Scientist: How does the starting design sit on its target? It is an 85-residue minibinder against an acyl-CoA thioesterase from a Myxococcales bacterium.

Target: MPLRDSSDSTSSPHRDGPGLCAVRRVEVSWGDCDASGIVFYPRYYAWFDECTHALLAGVGLGHDVLRERYRLTGAPLVQAAARFRSPATYGDTLLATSRVARVGSRSFTVEHRLAIGDRGVVEGEETRVWAEATGSSPPSLRAVAIPDDVRALLLGA

Starting binder: KVKVKVSDDIEIEVEKVDEDDDDEVEVTIRFKGGHPFKKLVKDLKKKLSKKHLKKLKKKAKKEGIDIERVFALLGGGFQLDVEED

A model of the two together, with the target as the first chain:
């Protein structure tokens, strides 16, 4: 299986195997929903963000480590998309599967699938940039190459 | 397929999914920008004006898309009184 060099930075890098992946249970509370008990769709994006940070924290890339060791204030989004397949409602338990799908030179993509049993609810995609804070109050952000140790973690080492 | 640009950064896309079930739709919402995540969620909530919903409804009707399926997927009271305006 050929390993494609992902230095291309634009799209479609071929990863060497399954990227970093995690599963989380998400309980739908009333505050997530409209008056009829249907989840209001921006909540799914908040869940994607929470899942991405949990995924990173699980391999030692929590917010404190990113800030202190790598001088990141976060991994800012450059693009997010959600495809909505079926609704979730109050009282549902969603199983969120999150996976690093691609790692470019300065960016990475996380895919999320939230489901109730066999029924797909939403599929999400986040593209985030590895951006270093530069300067001081206020800091600016500059995209930099993903460090080799971080890259290995994102690829599932 | 129906696209409605909510802003320079946000686009809603609706399309029919399967020829076997003309009522099945896929709704995709795309958001671009290097904004902090909290701002992203706030912007999504802010940009769902009734004006944009009416535009989506008109375009969906022209393409034969069941707008009530779209509203059911997105929640947030979209199936509420859009004609109010």
């Amino acid at each position: 299986m050929p390993l494609r060099d992902s230095s291309d930075s634009t799209s479609s890098p071929h990863r060497d195997g399954p990227g970093l992946c995690a599963v989380r249970r998400v309980e739908v509370s009333w505050g997530d929903c409209d008056a009829s008990g249907i989840v209001f769709y921006p909540r799914y994006y908040a869940w994607f963000d929470e899942c991405t940070h949990a995924l990173l924290a699980g391999v030692g890339l929590g917010h404190d480590v990113l800030r202190e060791r790598y001088r990141l204030t976060g991994a800012p989004l450059v693009q997010a998309a959600a495809r909505f397949r079926s609704p979730a409602t109050y009282g549902d338990t969603l199983l969120a599967t999150s996976r690093v799908a691609r790692v470019g030179s300065r960016s990475f993509t996380v895919e999320h699938r939230l489901a109730i049993g066999d029924r797909g609810v939403v599929e999400g995609e986040e593209t985030r940039v590895w951006a270093e804070a530069t300067g001081s109050s206020p800091p600016s952000l500059r995209a930099v190459a993903i460090p080799d140790d971080v890259r290995a973690l994102l690829l599932g080492a | 397929k129906v696209k409605v640009k909510v802003s320079d950064d946000i686009e809603i896309e609706v399309e029919k999914v399967d020829e076997d079930d003309d009522d099945e739709v896929e709704v995709t919402i795309r958001f671009k920008g290097g904004h902090p995540f909290k701002k992203l969620v706030k912007d999504l909530k802010k940009k769902l004006s009734k004006k944009h919903l009416k535009k989506l409804k008109k375009k969906a009707k022209k393409e034969g898309i069941d707008i009530e399926r779209v509203f059911a997927l997105l929640g947030g009271g979209f199936q509420l009184d859009v004609e109010e305006d």

Colleague: Every structure and outcome here is a computed prediction, with no assay behind it. The binder's third strand and the following loop pair, backbone to backbone, with the target stretch from L77 to F84. Binder I29 and L74 lie against target Y41 and F84, the binder's first helix covers target P42 and Y45, and binder E26 forms salt bridges with target R83 and R85.

Scientist: Call the running best the parent. What do F37→V and G77→E do?

Colleague: The mutant ranks better and becomes the parent. In the first helix, F37 lies against target Y45, A46 and D49; valine keeps D49 and reaches L77, while binder L40 takes over Y45. The smaller residue may let the helix settle. E77 gives up glycine's backbone hydrogen bond to target D34, and neither mutation is tested alone.

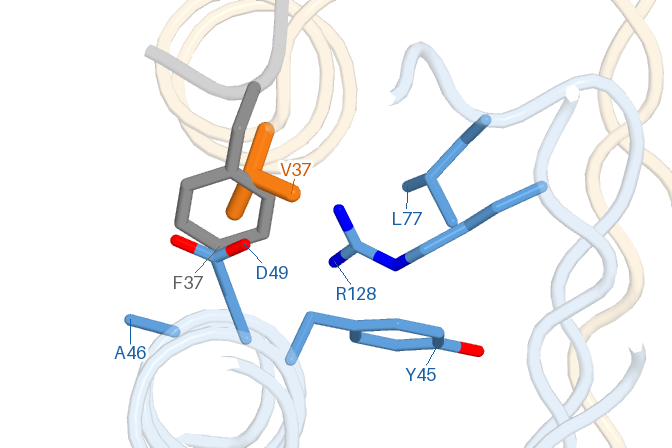
F37→V, with the old side chain gray, the new one orange, and target Y45, A46, D49 and L77 blue. Only one of the repeated predictions is pictured each time, with dashes for its possible hydrogen bonds; only those that persist from model to model count as bonds in the text.

Scientist: And F31→L with L74→R?

Colleague: Computed binding drops sharply, and no reliable pose emerges. In the parent, F31 pairs with target A80, and L74 nestles against target Y41 and F84. Burying a charge among those rings is plausibly costly, though losing the ring at binder 31 may also matter.

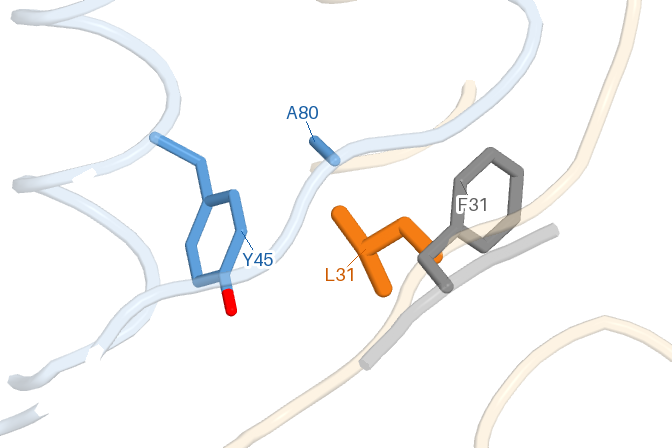
F31→L beside target Y45 and A80.

Scientist: What about H35→Y and V41→D?

Colleague: They are disfavored by the calculation. Loop residue 35 loses its backbone hydrogen bond to target L77. Helix residue 41 leaves target A46 and only grazes P42, while binder L44 and K45 also lose contacts. Aspartate may suit this nonpolar patch poorly.

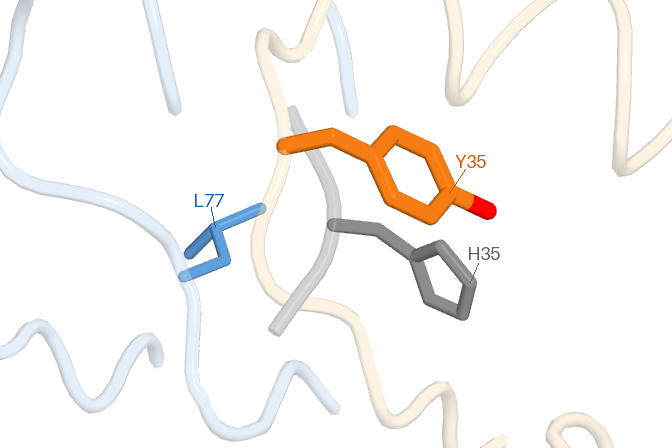
H35→Y beside target L77.

Scientist: How do L48→G and E77→I fare?

Colleague: They are predicted to be harmless but no help, so the parent stays. Binder 48 lets go of target Y41, and binder 77 still only brushes target D34. The pose shifts, losing some strand contacts, but binder E24 gains salt bridges to target R83 and R85, perhaps compensating.

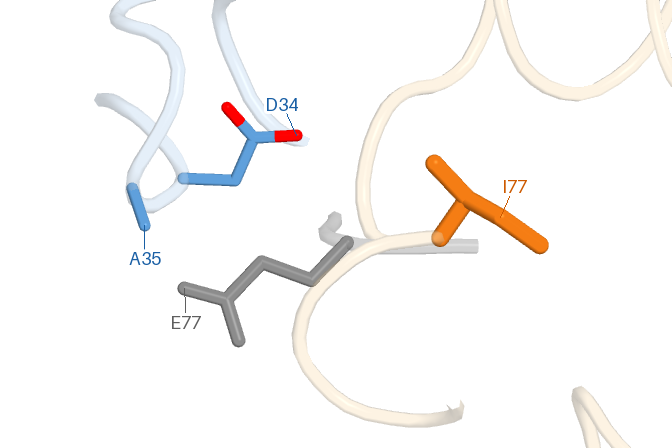
E77→I near target D34 and A35.

Scientist: Suppose we take V41→R and L48→F?

Colleague: That mutant ranks worse. F48 meets target Y41 as leucine does. R41 trades target A46 for P42 and comes close to target R43, so repulsion between like charges is a possible cause.

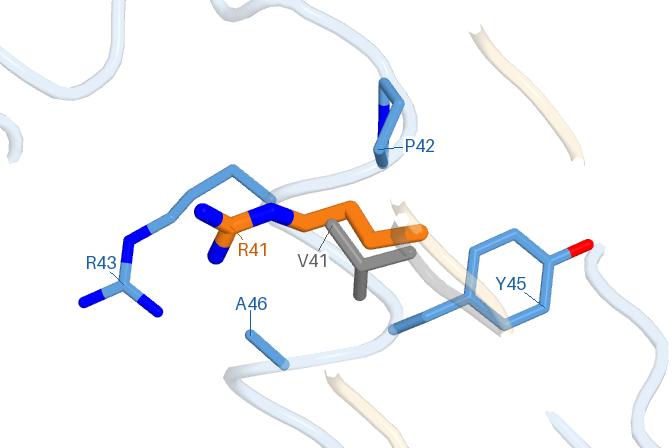
V41→R among target P42, R43, Y45 and A46.

Scientist: What comes of R30→E, F31→Y and Q79→L?

Colleague: Computed binding goes up, and all three are carried forward. On the pairing strand, R30 hardly reaches target A80 and A81, whereas E30 rests against target Q79 and A81 and hydrogen-bonds to that glutamine. Y31 keeps the backbone bond to target A80, and binder 79 has no lasting contact either way. The glutamate is the likeliest contributor, though it isn't isolated.

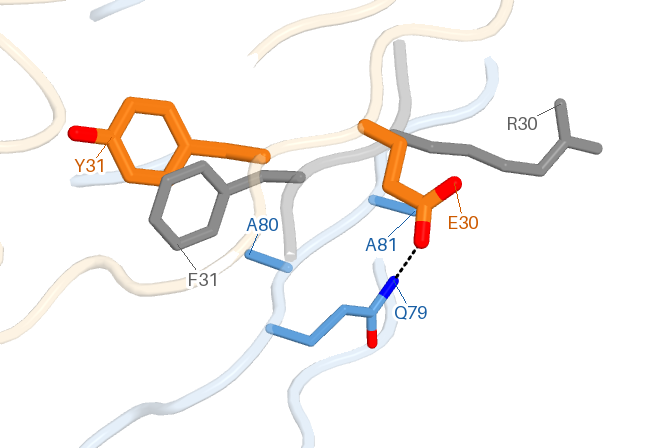
F31→Y and R30→E opposite target Q79, A80 and A81.

Scientist: And G33→N, V37→L and L73→I?

Colleague: The calculation strongly disfavors them. Loop residue G33 makes backbone bonds to target V78 and Q79; asparagine keeps only V78, and binder H35 comes off target P76. L37 adds target A46 to D49, and I73 retains target F84 and S86. The losses cluster in the loop, which may need glycine's flexibility.

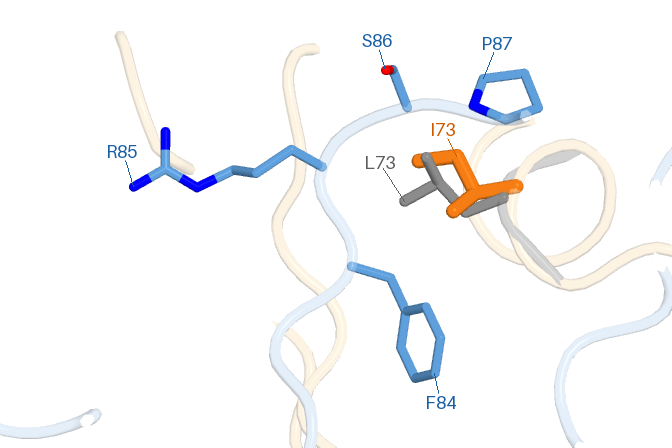
L73→I beside target F84, R85, S86 and P87.

Scientist: How about I29→T with E30→D?

Colleague: This mutant ranks far worse. T29 still meets target Y41 and F84 and even adds a hydrogen bond to Y45, but offers those rings less nonpolar surface. D30, a carbon shorter than glutamate, loses the hydrogen bond to target Q79. Either could outweigh the packing gained elsewhere.

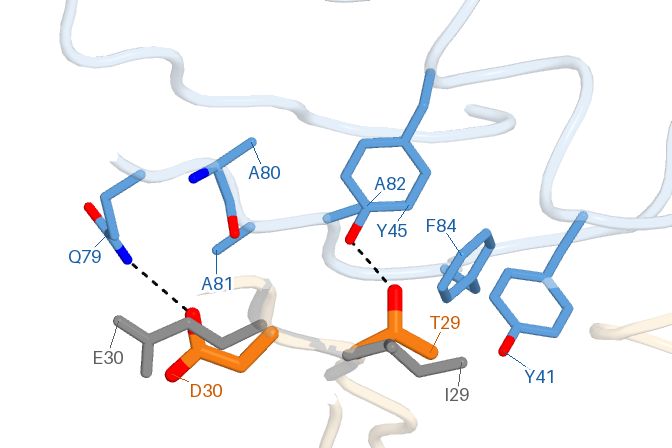
I29→T and E30→D with target Y41, Y45, Q79, A81 and F84.

Scientist: What happens with T28→W and G33→M?

Colleague: Computed binding falls steeply. Tryptophan spreads over target A81, A82 and R83, on a strand that threonine only skims, yet the added contact doesn't rescue the mutant. M33 loses the backbone bond to target Q79, just as asparagine does.

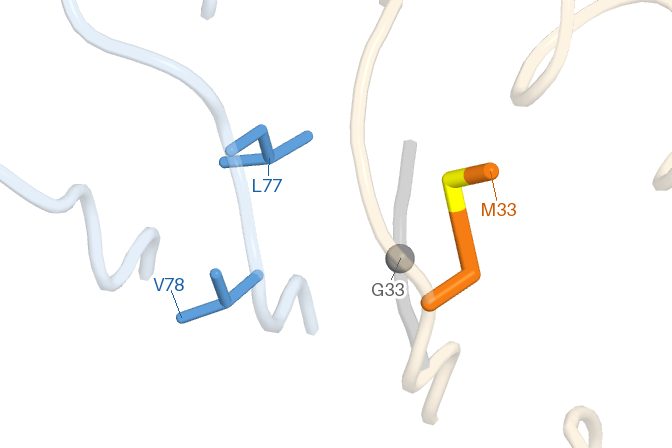
G33→M beside target L77 and V78.

Scientist: And G33→M paired with L48→V?

Colleague: That is also predicted to be very harmful. M33 again keeps only its bond to target V78, V48 nearly loses target Y41, and binder E26 loses its salt bridge to target R85. Since an earlier mutant tolerates glycine at 48, suspicion falls mainly on the methionine.

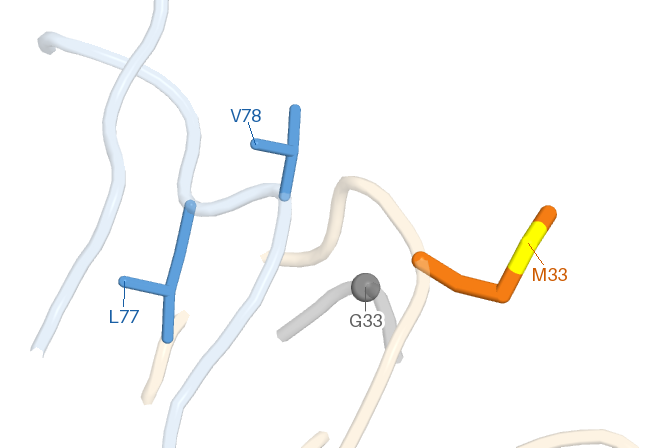
G33→M in this mutant, with target L77 and V78.

Scientist: What do V27→T, L44→I and L79→I give?

Colleague: A far worse ranking, with no dependable placement on the target. In the parent, V27 pairs with and leans on target F84, L44 fits against target Y41, P42 and Y45, and L79 makes no stable contact. Threonine adds polarity, and isoleucine branches nearer the helix backbone. Either might spoil a close fit.

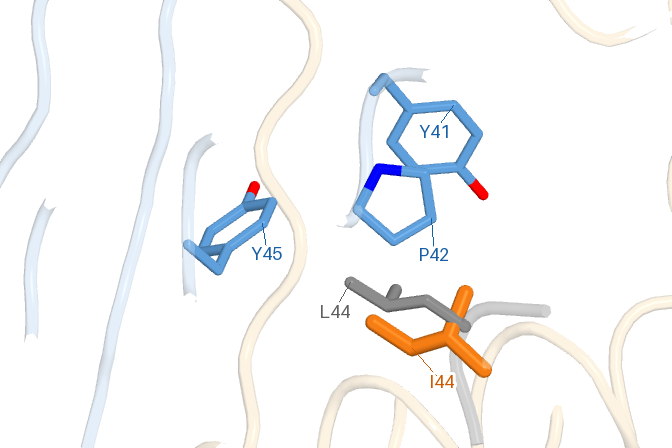
L44→I against target Y41, P42 and Y45.

Scientist: What about E26→A and L44→E?

Colleague: They are heavily disfavored by the calculation. A26 still touches target R83 but cannot form salt bridges, although binder E15 picks one up with R83. E44 abandons the target patch of Y41, P42 and Y45, and binder L40 loses Y45 too. Removing a paired charge and putting a charge on the helix's nonpolar face could both hurt.

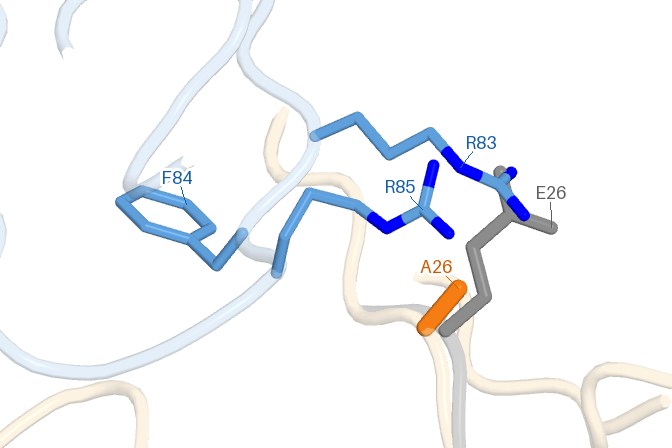
E26→A near target R83, F84 and R85.

Scientist: How do V41→F and G76→K turn out?

Colleague: Computed binding goes down a long way. V41 only lightly meets target P42 and A46; phenylalanine presses against Y45 and A46, while binder K45 loses target F40 and P42. The ring may displace the helix. K76 keeps the backbone bond to target D34, though replacing a loop glycine could add strain.

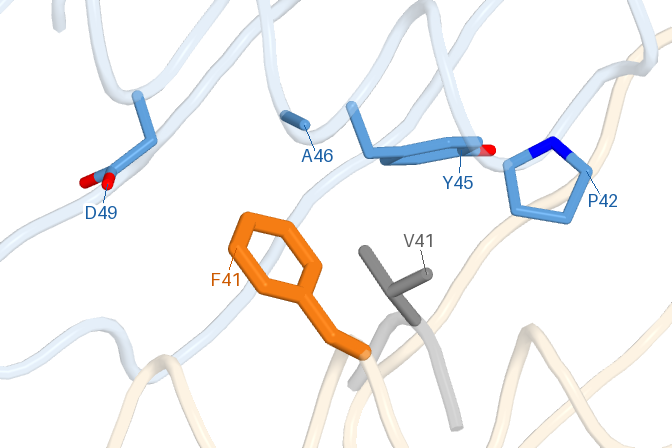
V41→F among target P42, Y45, A46 and D49.

Scientist: And I29→R, F78→W and L79→N?

Colleague: Together they rank far worse. R29 keeps isoleucine's contacts and adds a hydrogen bond to target Y41, which probably cannot repay placing a charge among aromatic rings. Binder 78 moves from target F40 to Y41, which binder L48 loses, and binder 79 still has no lasting contact.

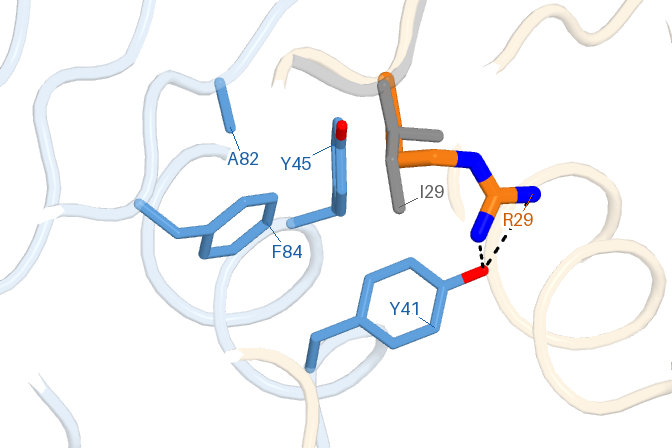
I29→R with target Y41, Y45, A82 and F84.

Scientist: What is the effect of G34→L and H35→A?

Colleague: They are predicted to be helpful, and this mutant becomes the parent. G34 merely grazes target L77, while H35 rests on target P76. Now L34 covers that proline, a good nonpolar match, A35 makes a backbone hydrogen bond to target L77, and binder V37 reaches L77 too. Moving the bulk from 35 to 34 may seat the loop better, although binder K45 loses target F40.

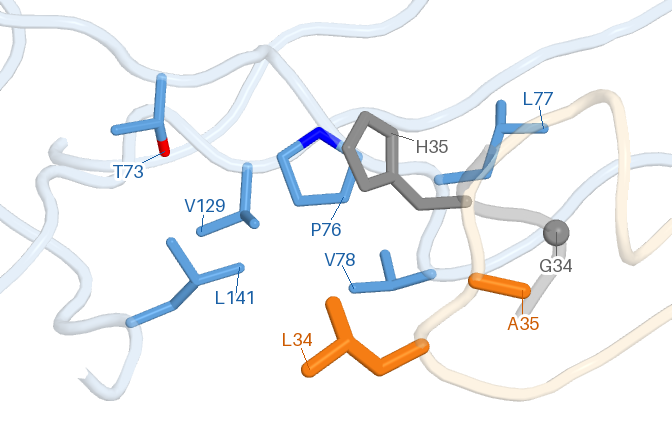
H35→A and G34→L near target P76, L77 and V78.

Scientist: And I29→E with Y31→Q?

Colleague: The calculation strongly disfavors the pair and finds no trustworthy pose. In the parent, I29 and Y31 pair with target A82 and A80, and I29 lies against target Y41 and F84. A charge at 29 and a lost ring at 31 both echo earlier setbacks, so either may be responsible.

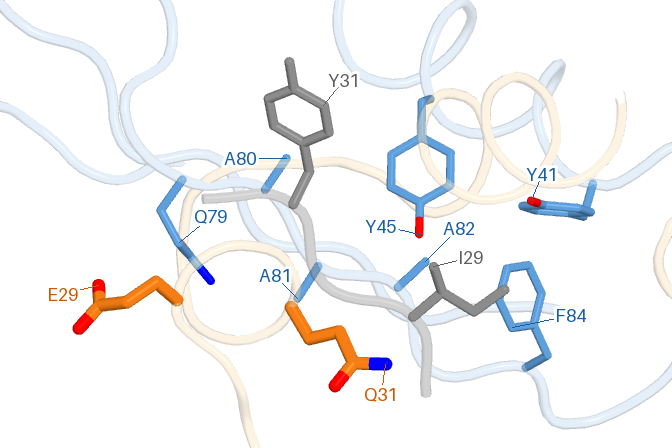
I29→E and Y31→Q laid onto the parent's pose, with target Y41, Y45, A80, A82 and F84.

Scientist: Which design is best overall?

Colleague: The one carrying R30→E, F31→Y, G34→L, H35→A, F37→V, G77→E and Q79→L. It ranks far better than the start, with a confidently predicted interface.

Final binder: KVKVKVSDDIEIEVEKVDEDDDDEVEVTIEYKGLAPVKKLVKDLKKKLSKKHLKKLKKKAKKEGIDIERVFALLGGEFLLDVEED

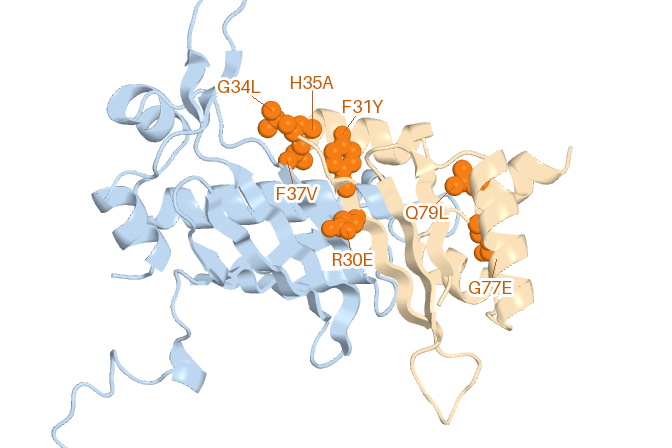
The final complex, with the target pale blue, the binder pale orange, and side chains that differ from the start as orange spheres.

Scientist: So what does this target want from a binder?

Colleague: The predictions favor a strand and loop paired along target L77 to F84, with nonpolar side chains over target Y41, P42, Y45 and F84. Binder V27, I29, L44 and L74 supply that cover. Glutamates suit binder 26, facing target R83 and R85, and binder 30, reaching target Q79. The favored binder also has an aromatic ring at 31, glycine at 33, leucine then alanine at 34 and 35, and compact valines at 37 and 41.

Because the mutations come in groups, each preference is an inference. The predictions argue against polar or charged residues at binder 29, 44 and 74, charge or bulk at 41, and replacing G33. Even L44→I and E30→D, which look mild, appear in strongly disfavored mutants, so side-chain shape and reach deserve as much care as polarity.